# A nanobody against Clostridium sporulation protein YqfC

Target sequence: MSRLERNKESKLEKLDIPKDIVLSFPKIEIIGRNEIRIENHKGIIIFDKQEIKLKTKVGVLKILGDNFNLLFMGGETLIIEGDLKSLEYEGGK

Starting nanobody, numbered sequentially along the chain: QVQLQESGGGLVQAGGSLRLSCKASGITLSVYLTTWYRQAPGKERELVALIQPSGSTRTVDSVKGRFTISRDNVQNTVYLEMNNLKPEDTAVYYCNALNHEIGADYWGQGTQVTVSS

Co-folded model of the target and the binder:
Amino acid sequence: MSRLERNKESKLEKLDIPKDIVLSFPKIEIIGRNEIRIENHKGIIIFDKQEIKLKTKVGVLKILGDNFNLLFMGGETLIIEGDLKSLEYEGGK
Amino acid sequence: QVQLQESGGGLVQAGGSLRLSCKASGITLSVYLTTWYRQAPGKERELVALIQPSGSTRTVDSVKGRFTISRDNVQNTVYLEMNNLKPEDTAVYYCNALNHEIGADYWGQGTQVTVSS
Repeated sequence: MSRLERNKESKLEKLDIPKDIVLSFPKIEIIGRNEIRIENHKGIIIFDKQEIKLKTKVGVLKILGDNFNLLFMGGETLIIEGDLKSLEYEGGK
Repeated sequence: QVQLQESGGGLVQAGGSLRLSCKASGITLSVYLTTWYRQAPGKERELVALIQPSGSTRTVDSVKGRFTISRDNVQNTVYLEMNNLKPEDTAVYYCNALNHEIGADYWGQGTQVTVSS
């Protein structure tokens, strides 16, 4: 385990946050502007050509763009292709 | 009481066709995101196709051109038309109806599709 990984784990313990809760957060990878990979989502709310909304443990993730297609969804993994414009968590005040 | 009842599964030879039905009672599917999922033994459940309240549809790449999702609002039924079936399509197929705005998330019991070579 690297020093960075040990330091991260120690910091989480100070904040009284179980490590398994942090590891269950959505992980979003954007490749270029055309492919989006999401781990640990909690399901699709909307999937249209210009708008995707996903449930996550930390809120509803809204993805805006064009020509969205669903390449794969299984388990907690979602792979999307399309022309990405923006990502945001809905309901920010 | 809300119920989703899948039907239309069965045993079919490779290259064959089936049409699955998801008939709803207690809710109106036209205001729900309706999704077909499938799960093969020992595998994670995966999405196959979805239809939005607007009627907009999406299918995953592995079944694109072979499977078509549609909705009949009079019969309150969502269909999955499956053509050119392959052994890898063998799974239990589940219907899901979701409306996030009211916190509704319903599942059917599933229908078995078996494609023999």

All structures and binding outcomes here came from computer prediction, and none was measured in the laboratory.

## CDR1 and CDR2 at target residues 44 to 49

Carrying Q52M in CDR2, the binder was predicted to bind less readily than the starting design. Q52 had hydrogen-bonded to the backbone of target F47, which methionine cannot do in the same way. The variant had no reliable pose, so what M52 did instead was unknown.

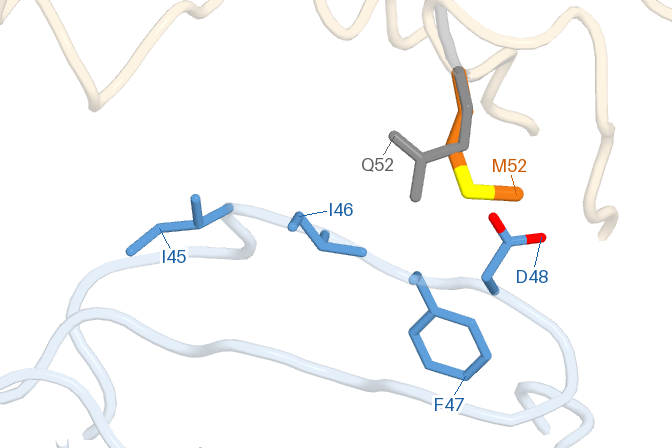
Q52M overlaid on the earlier pose near target I46 and F47, with the old side chain gray, the new one orange and target residues blue. Dashes in these pictures mark polar contacts in a single prediction; a bond that most other predictions lack is treated as absent in the text.

Incorporating S56A in CDR2 reduced predicted affinity. The serine had hydrogen-bonded to target D48, and without its hydroxyl the complex could not be modelled with confidence. That polar contact may have helped position the loop.

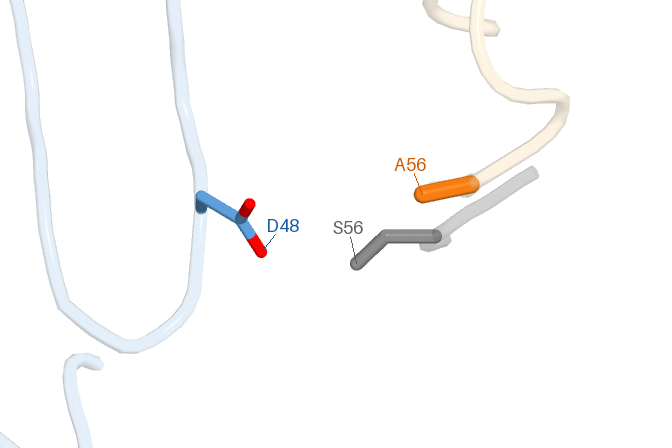
S56A beside target D48.

The L33F form of the binder was expected to grip less tightly. In CDR1, L33 had rested against target I44 and I45. Phenylalanine is also hydrophobic, but its rigid ring may have fitted these branched side chains poorly. No dependable pose emerged to check this.

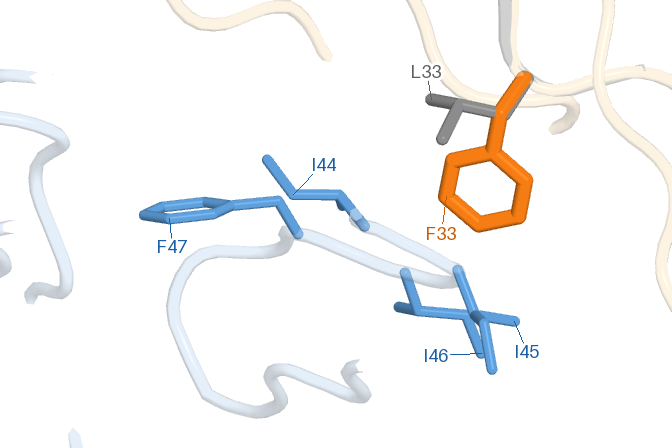
L33F overlaid on the earlier pose near target I44 and I45.

With R58L in CDR2, the modelled binder held the target less firmly. R58 had lain against target F47, D48 and K49, forming a salt bridge with D48 and a hydrogen bond to the F68 backbone. Leucine offers no polar group, a possible reason why its placement became uncertain.

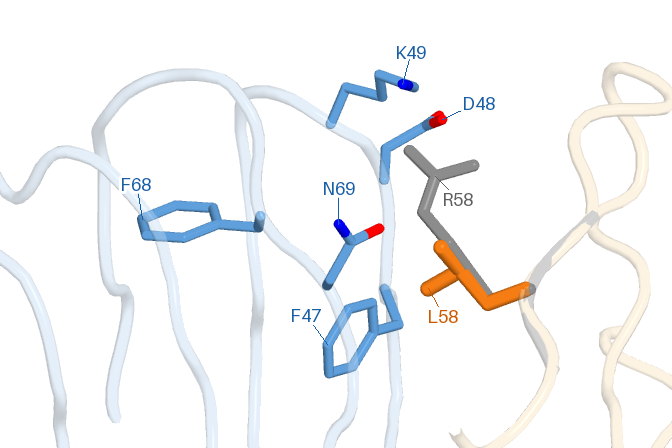
R58L overlaid on the earlier pose near target F47, D48, K49 and F68.

## The CDR loops along target I45 and F47

Predicted affinity for the variant combining Q52R, R58N and I102L went down. Both CDR2 residues that had bonded to the target backbone were replaced, while I102 in CDR3 had made no lasting contact. Without a trustworthy pose, the loss could not be traced to one mutation.

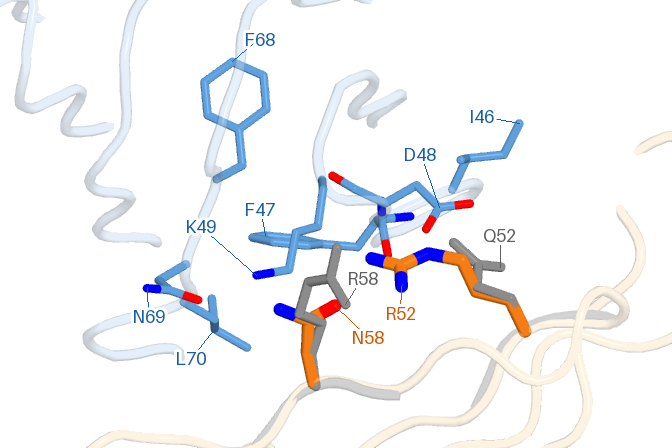
Q52R and R58N overlaid on the earlier pose near target F47, D48 and F68.

Computed binding by the L33R, S54L and H100Y variant trailed that of the working design, still the starting sequence. L33R brought a charge to the spot facing hydrophobic target I44 and I45, and H100Y enlarged a CDR3 residue lying against target I45 and K55. S54 had no stable contact. Either change at the interface could have contributed, but the pose was unresolved.

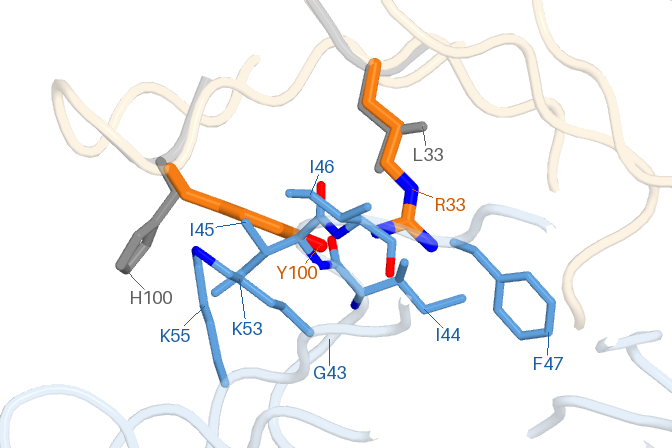
L33R and H100Y overlaid on the earlier pose near target I44, I45 and K55.

With H100F alone, the binder was predicted to bind less readily, and its position was uncertain. Histidine's small, polar ring may have suited the boundary between nonpolar target I45 and charged K55 better than a larger phenyl ring.

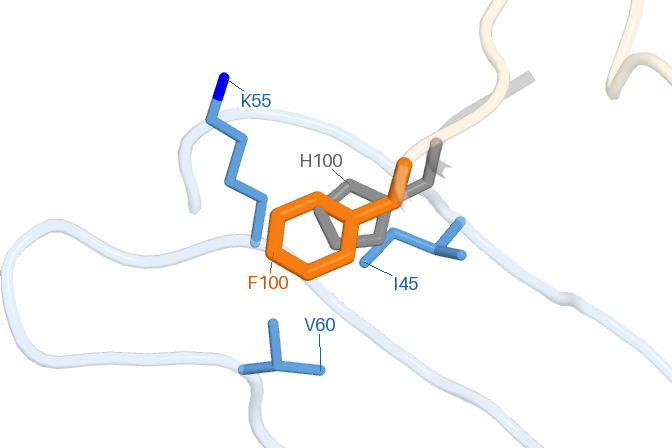
H100F near target I45, K55 and V60.

Incorporating Q52F, L98V and D105E lowered expected affinity. Q52F removed the group that had bonded to target F47. In CDR3, L98 had only grazed target I44, I45 and K55, and D105 had only grazed K55. No convincing pose formed, and the individual effects could not be separated.

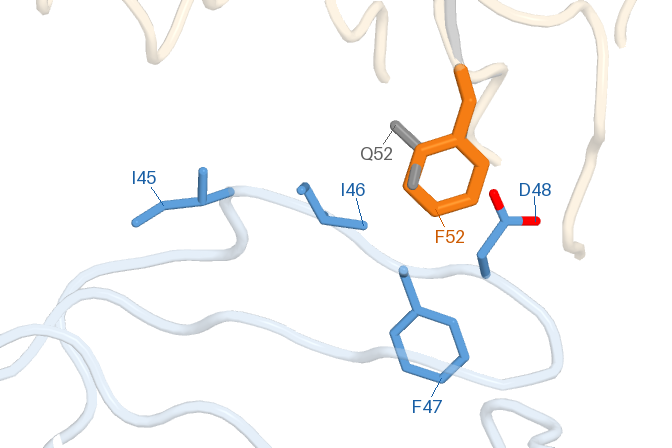
Q52F overlaid on the earlier pose near target I46 and F47.

The S56G form gripped less tightly in the prediction and had no clear binding position. Like alanine, glycine lacks the hydroxyl that had reached target D48, and it may also have loosened CDR2.

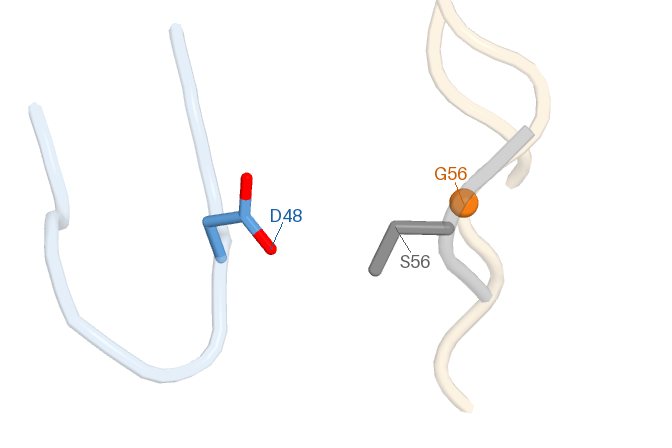
S56G beside target D48.

With Q52P, L98A and H100Y, the binder was modelled as holding the target less firmly. Proline removed the side-chain bond to target F47 and constrained the loop, alanine shortened a residue already marginal to the interface, and tyrosine added bulk beside target I45 and K55. The pose was too uncertain to show which mattered.

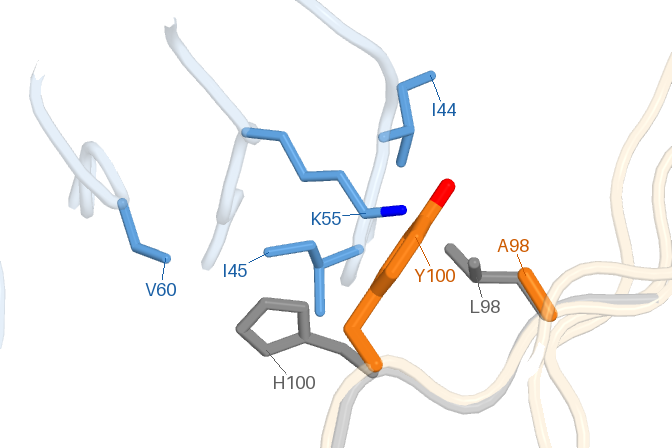
L98A and H100Y overlaid on the earlier pose near target I44, I45 and K55.

## CDR2 between target D48 and L70

Predicted affinity for the S54I, S56L and R58F variant fell. All the new side chains were hydrophobic, and those at 56 and 58 replaced the binder's polar partners for target D48. Leaving that carboxylate unpaired beside a nonpolar surface may have been costly, though no reliable structure confirmed it.

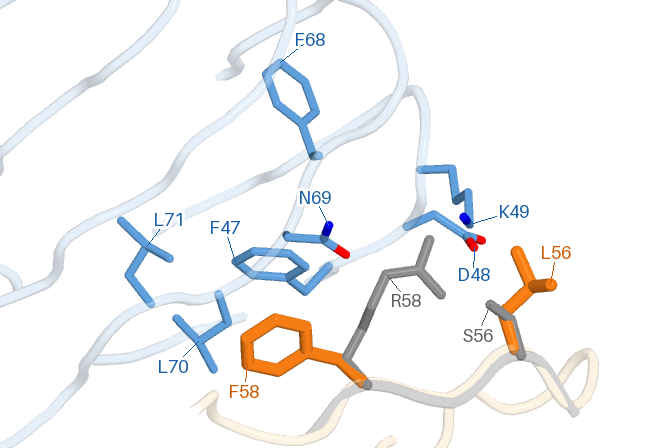
S56L and R58F overlaid on the earlier pose near target F47, D48 and K49.

Computed binding by the L50I variant fell short of the working design's. L50 in CDR2 had nestled against target I44 and F47, whereas I50 yielded no settled pose. Isoleucine is the same size but branches closer to the backbone, so shape probably mattered.

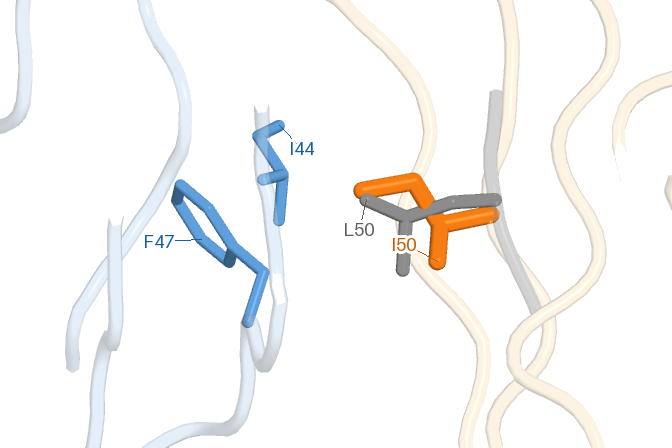
L50I near target I44 and F47.

Carrying S56K, the binder was expected to bind less readily. Lysine could in principle pair with target D48, as the serine had, but no credible pose supported this. Together with the alanine and glycine variants, this suggested that the site favored a short hydrogen-bond donor.

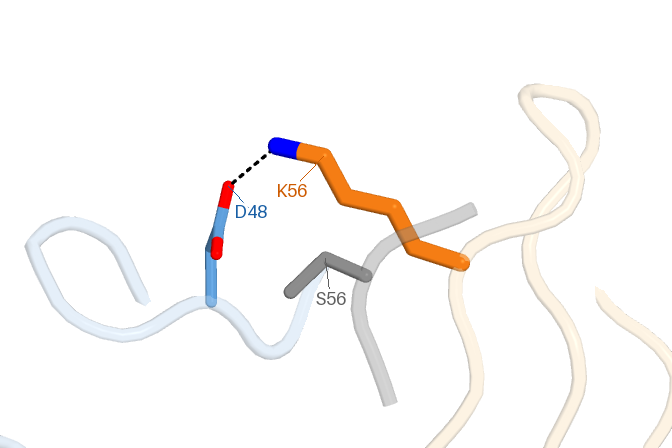
S56K beside target D48.

Incorporating T59W in CDR2 reduced predicted affinity and left the pose in doubt. T59 had only brushed target L70, so the contacts did not explain the loss.

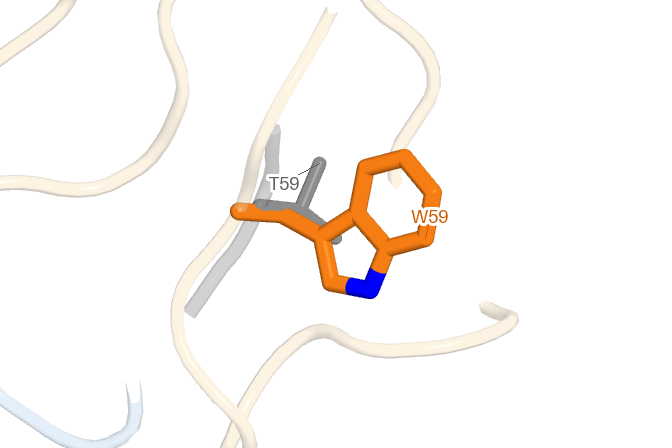
T59W overlaid on the earlier pose, with no target residue close enough to be drawn.

The form combining V31S, Q52M and R58Q was predicted to grip far more tightly, and it became the working design. M52 gave up the hydrogen bond to target F47 and leaned on target I46. Q58 lost the salt bridge to target D48, but kept the F47 contact and the F68 backbone bond, and it also packed against target L70 and bonded to its backbone. Nearby, binder V60 gained contact with target L71, and binder D61 formed a backbone-to-backbone hydrogen bond with that residue. Position 31 in CDR1 had no lasting contact before or after.

Glutamine's amide can both donate and accept hydrogen bonds, which plausibly suited this exposed target backbone. However, Q52M alone had lowered predicted binding, and neither other mutation was tried alone, so the gain belonged to the combination.

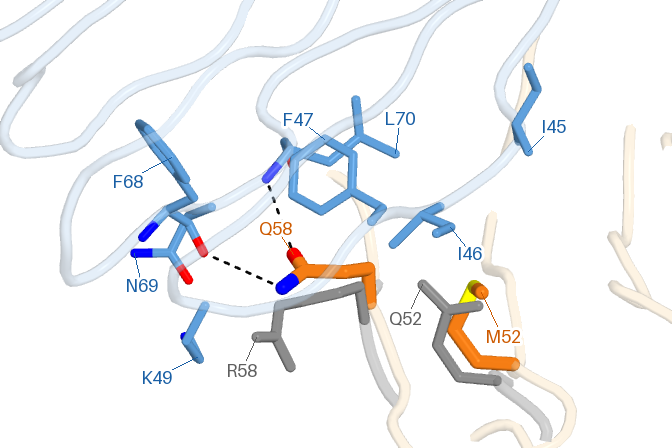
Q52M and R58Q near target I46, F47, F68 and L70.

## CDR3 at target I45 and CDR2 at target F68

With H100Y added to this working design, the modelled binder held the target far less firmly. Tyrosine kept histidine's contacts with target I45 and K55 and also reached target V60, so no lost contact explained the drop. As with H100F, the larger ring may have been a poor fit.

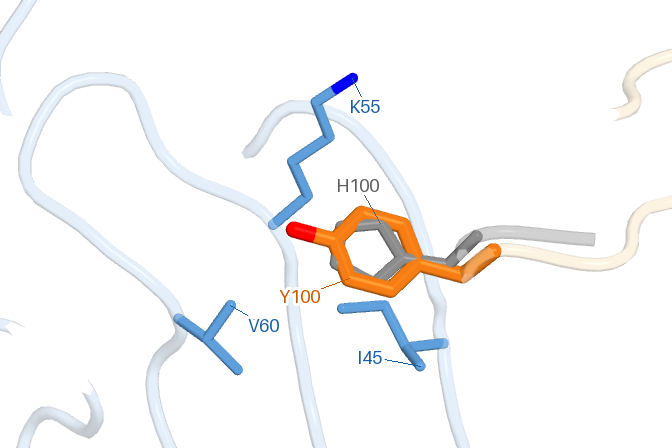
H100Y near target I45, K55 and V60.

Predicted affinity for the L98F variant went up, and the mutation was carried into the working design. L98 had barely reached target I44, whereas F98 packed against target I45, although binder L50 lost its contact with target F47. The larger side chain probably covered hydrophobic surface that leucine had left exposed.

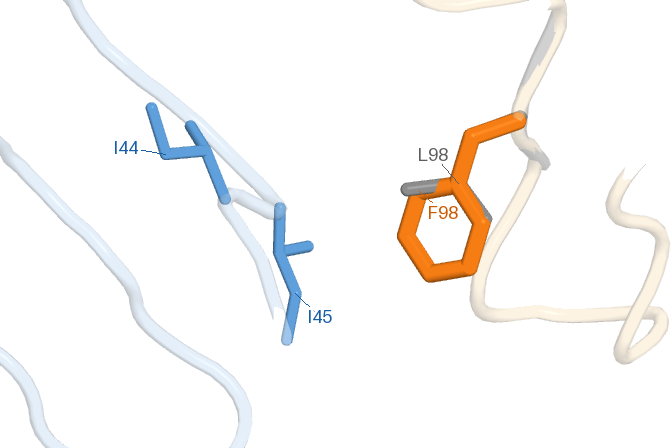
L98F near target I44 and I45.

Computed binding by the Q58M variant trailed far behind that of the working design. Methionine lay against target F47, D48 and K49, losing glutamine's contact with L70 and its bonds to the F68 and L70 backbone. Binder V60 lost its packing on target L71, binder D61 its backbone bond to L71, and binder E44 its packing on target G75. Because the two side chains are similar in size, this pointed to the amide as an anchor for that stretch of the interface.

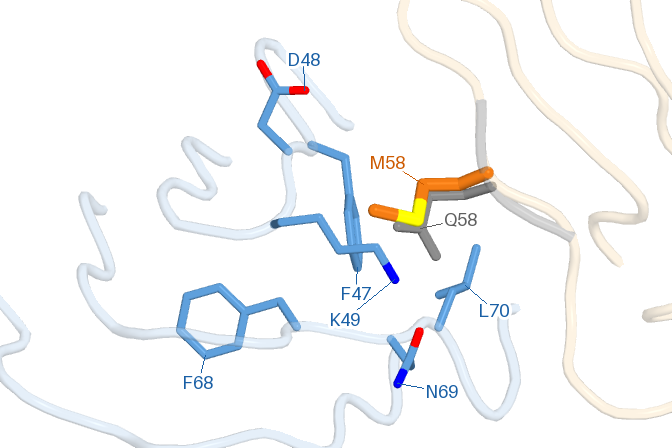
Q58M near target F47, D48, K49, F68 and L70.

## What the target wants from a binder

The best design carried V31S, Q52M, R58Q and L98F. It had a confidently modelled interface and was predicted to bind far better than the starting nanobody.

Final sequence: QVQLQESGGGLVQAGGSLRLSCKASGITLSSYLTTWYRQAPGKERELVALIMPSGSTQTVDSVKGRFTISRDNVQNTVYLEMNNLKPEDTAVYYCNAFNHEIGADYWGQGTQVTVSS

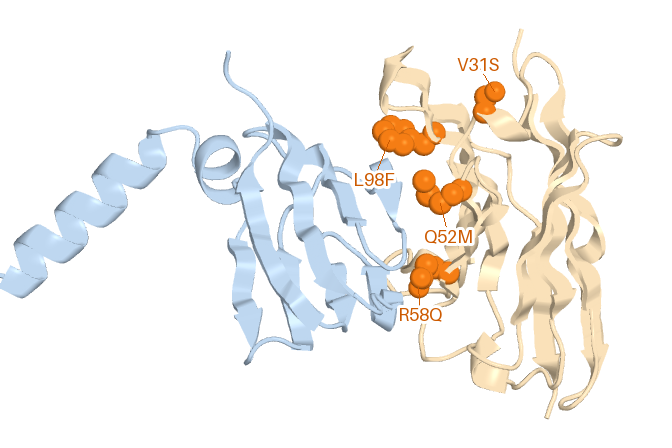
The final complex, with the target pale blue, the binder pale orange and the side chains that differ from the start as orange spheres.

The predictions favored a binder that bonded to the target's backbone from F68 to G75 while covering nearby hydrophobic side chains. Binder framework residues R45, L47 and D61 paired backbone to backbone with target G75, M73 and L71, respectively. Binder E44 also bonded to G75, while binder Y37, L47 and V60 covered target L70, L71 and M73 between them. These framework positions were never mutated, so their preferences remained untested.

In the binder's loops, the predictions favored glutamine at 58, bonding to the target F68 and L70 backbone, and the best design needed no salt bridge from there to target D48. Target I44, I45 and I46 were best served by nonpolar partners: leucine at 33, phenylalanine at 98 and methionine at 52, the last only in company with V31S and R58Q. The small, polar histidine ring was preferred at 100.

The predictions argued against nonpolar residues at binder position 58 and larger aromatic rings at 100. In the starting design, they also disfavored L33F, L50I, T59W and every replacement tried for S56, though uncertain poses left the reasons tentative.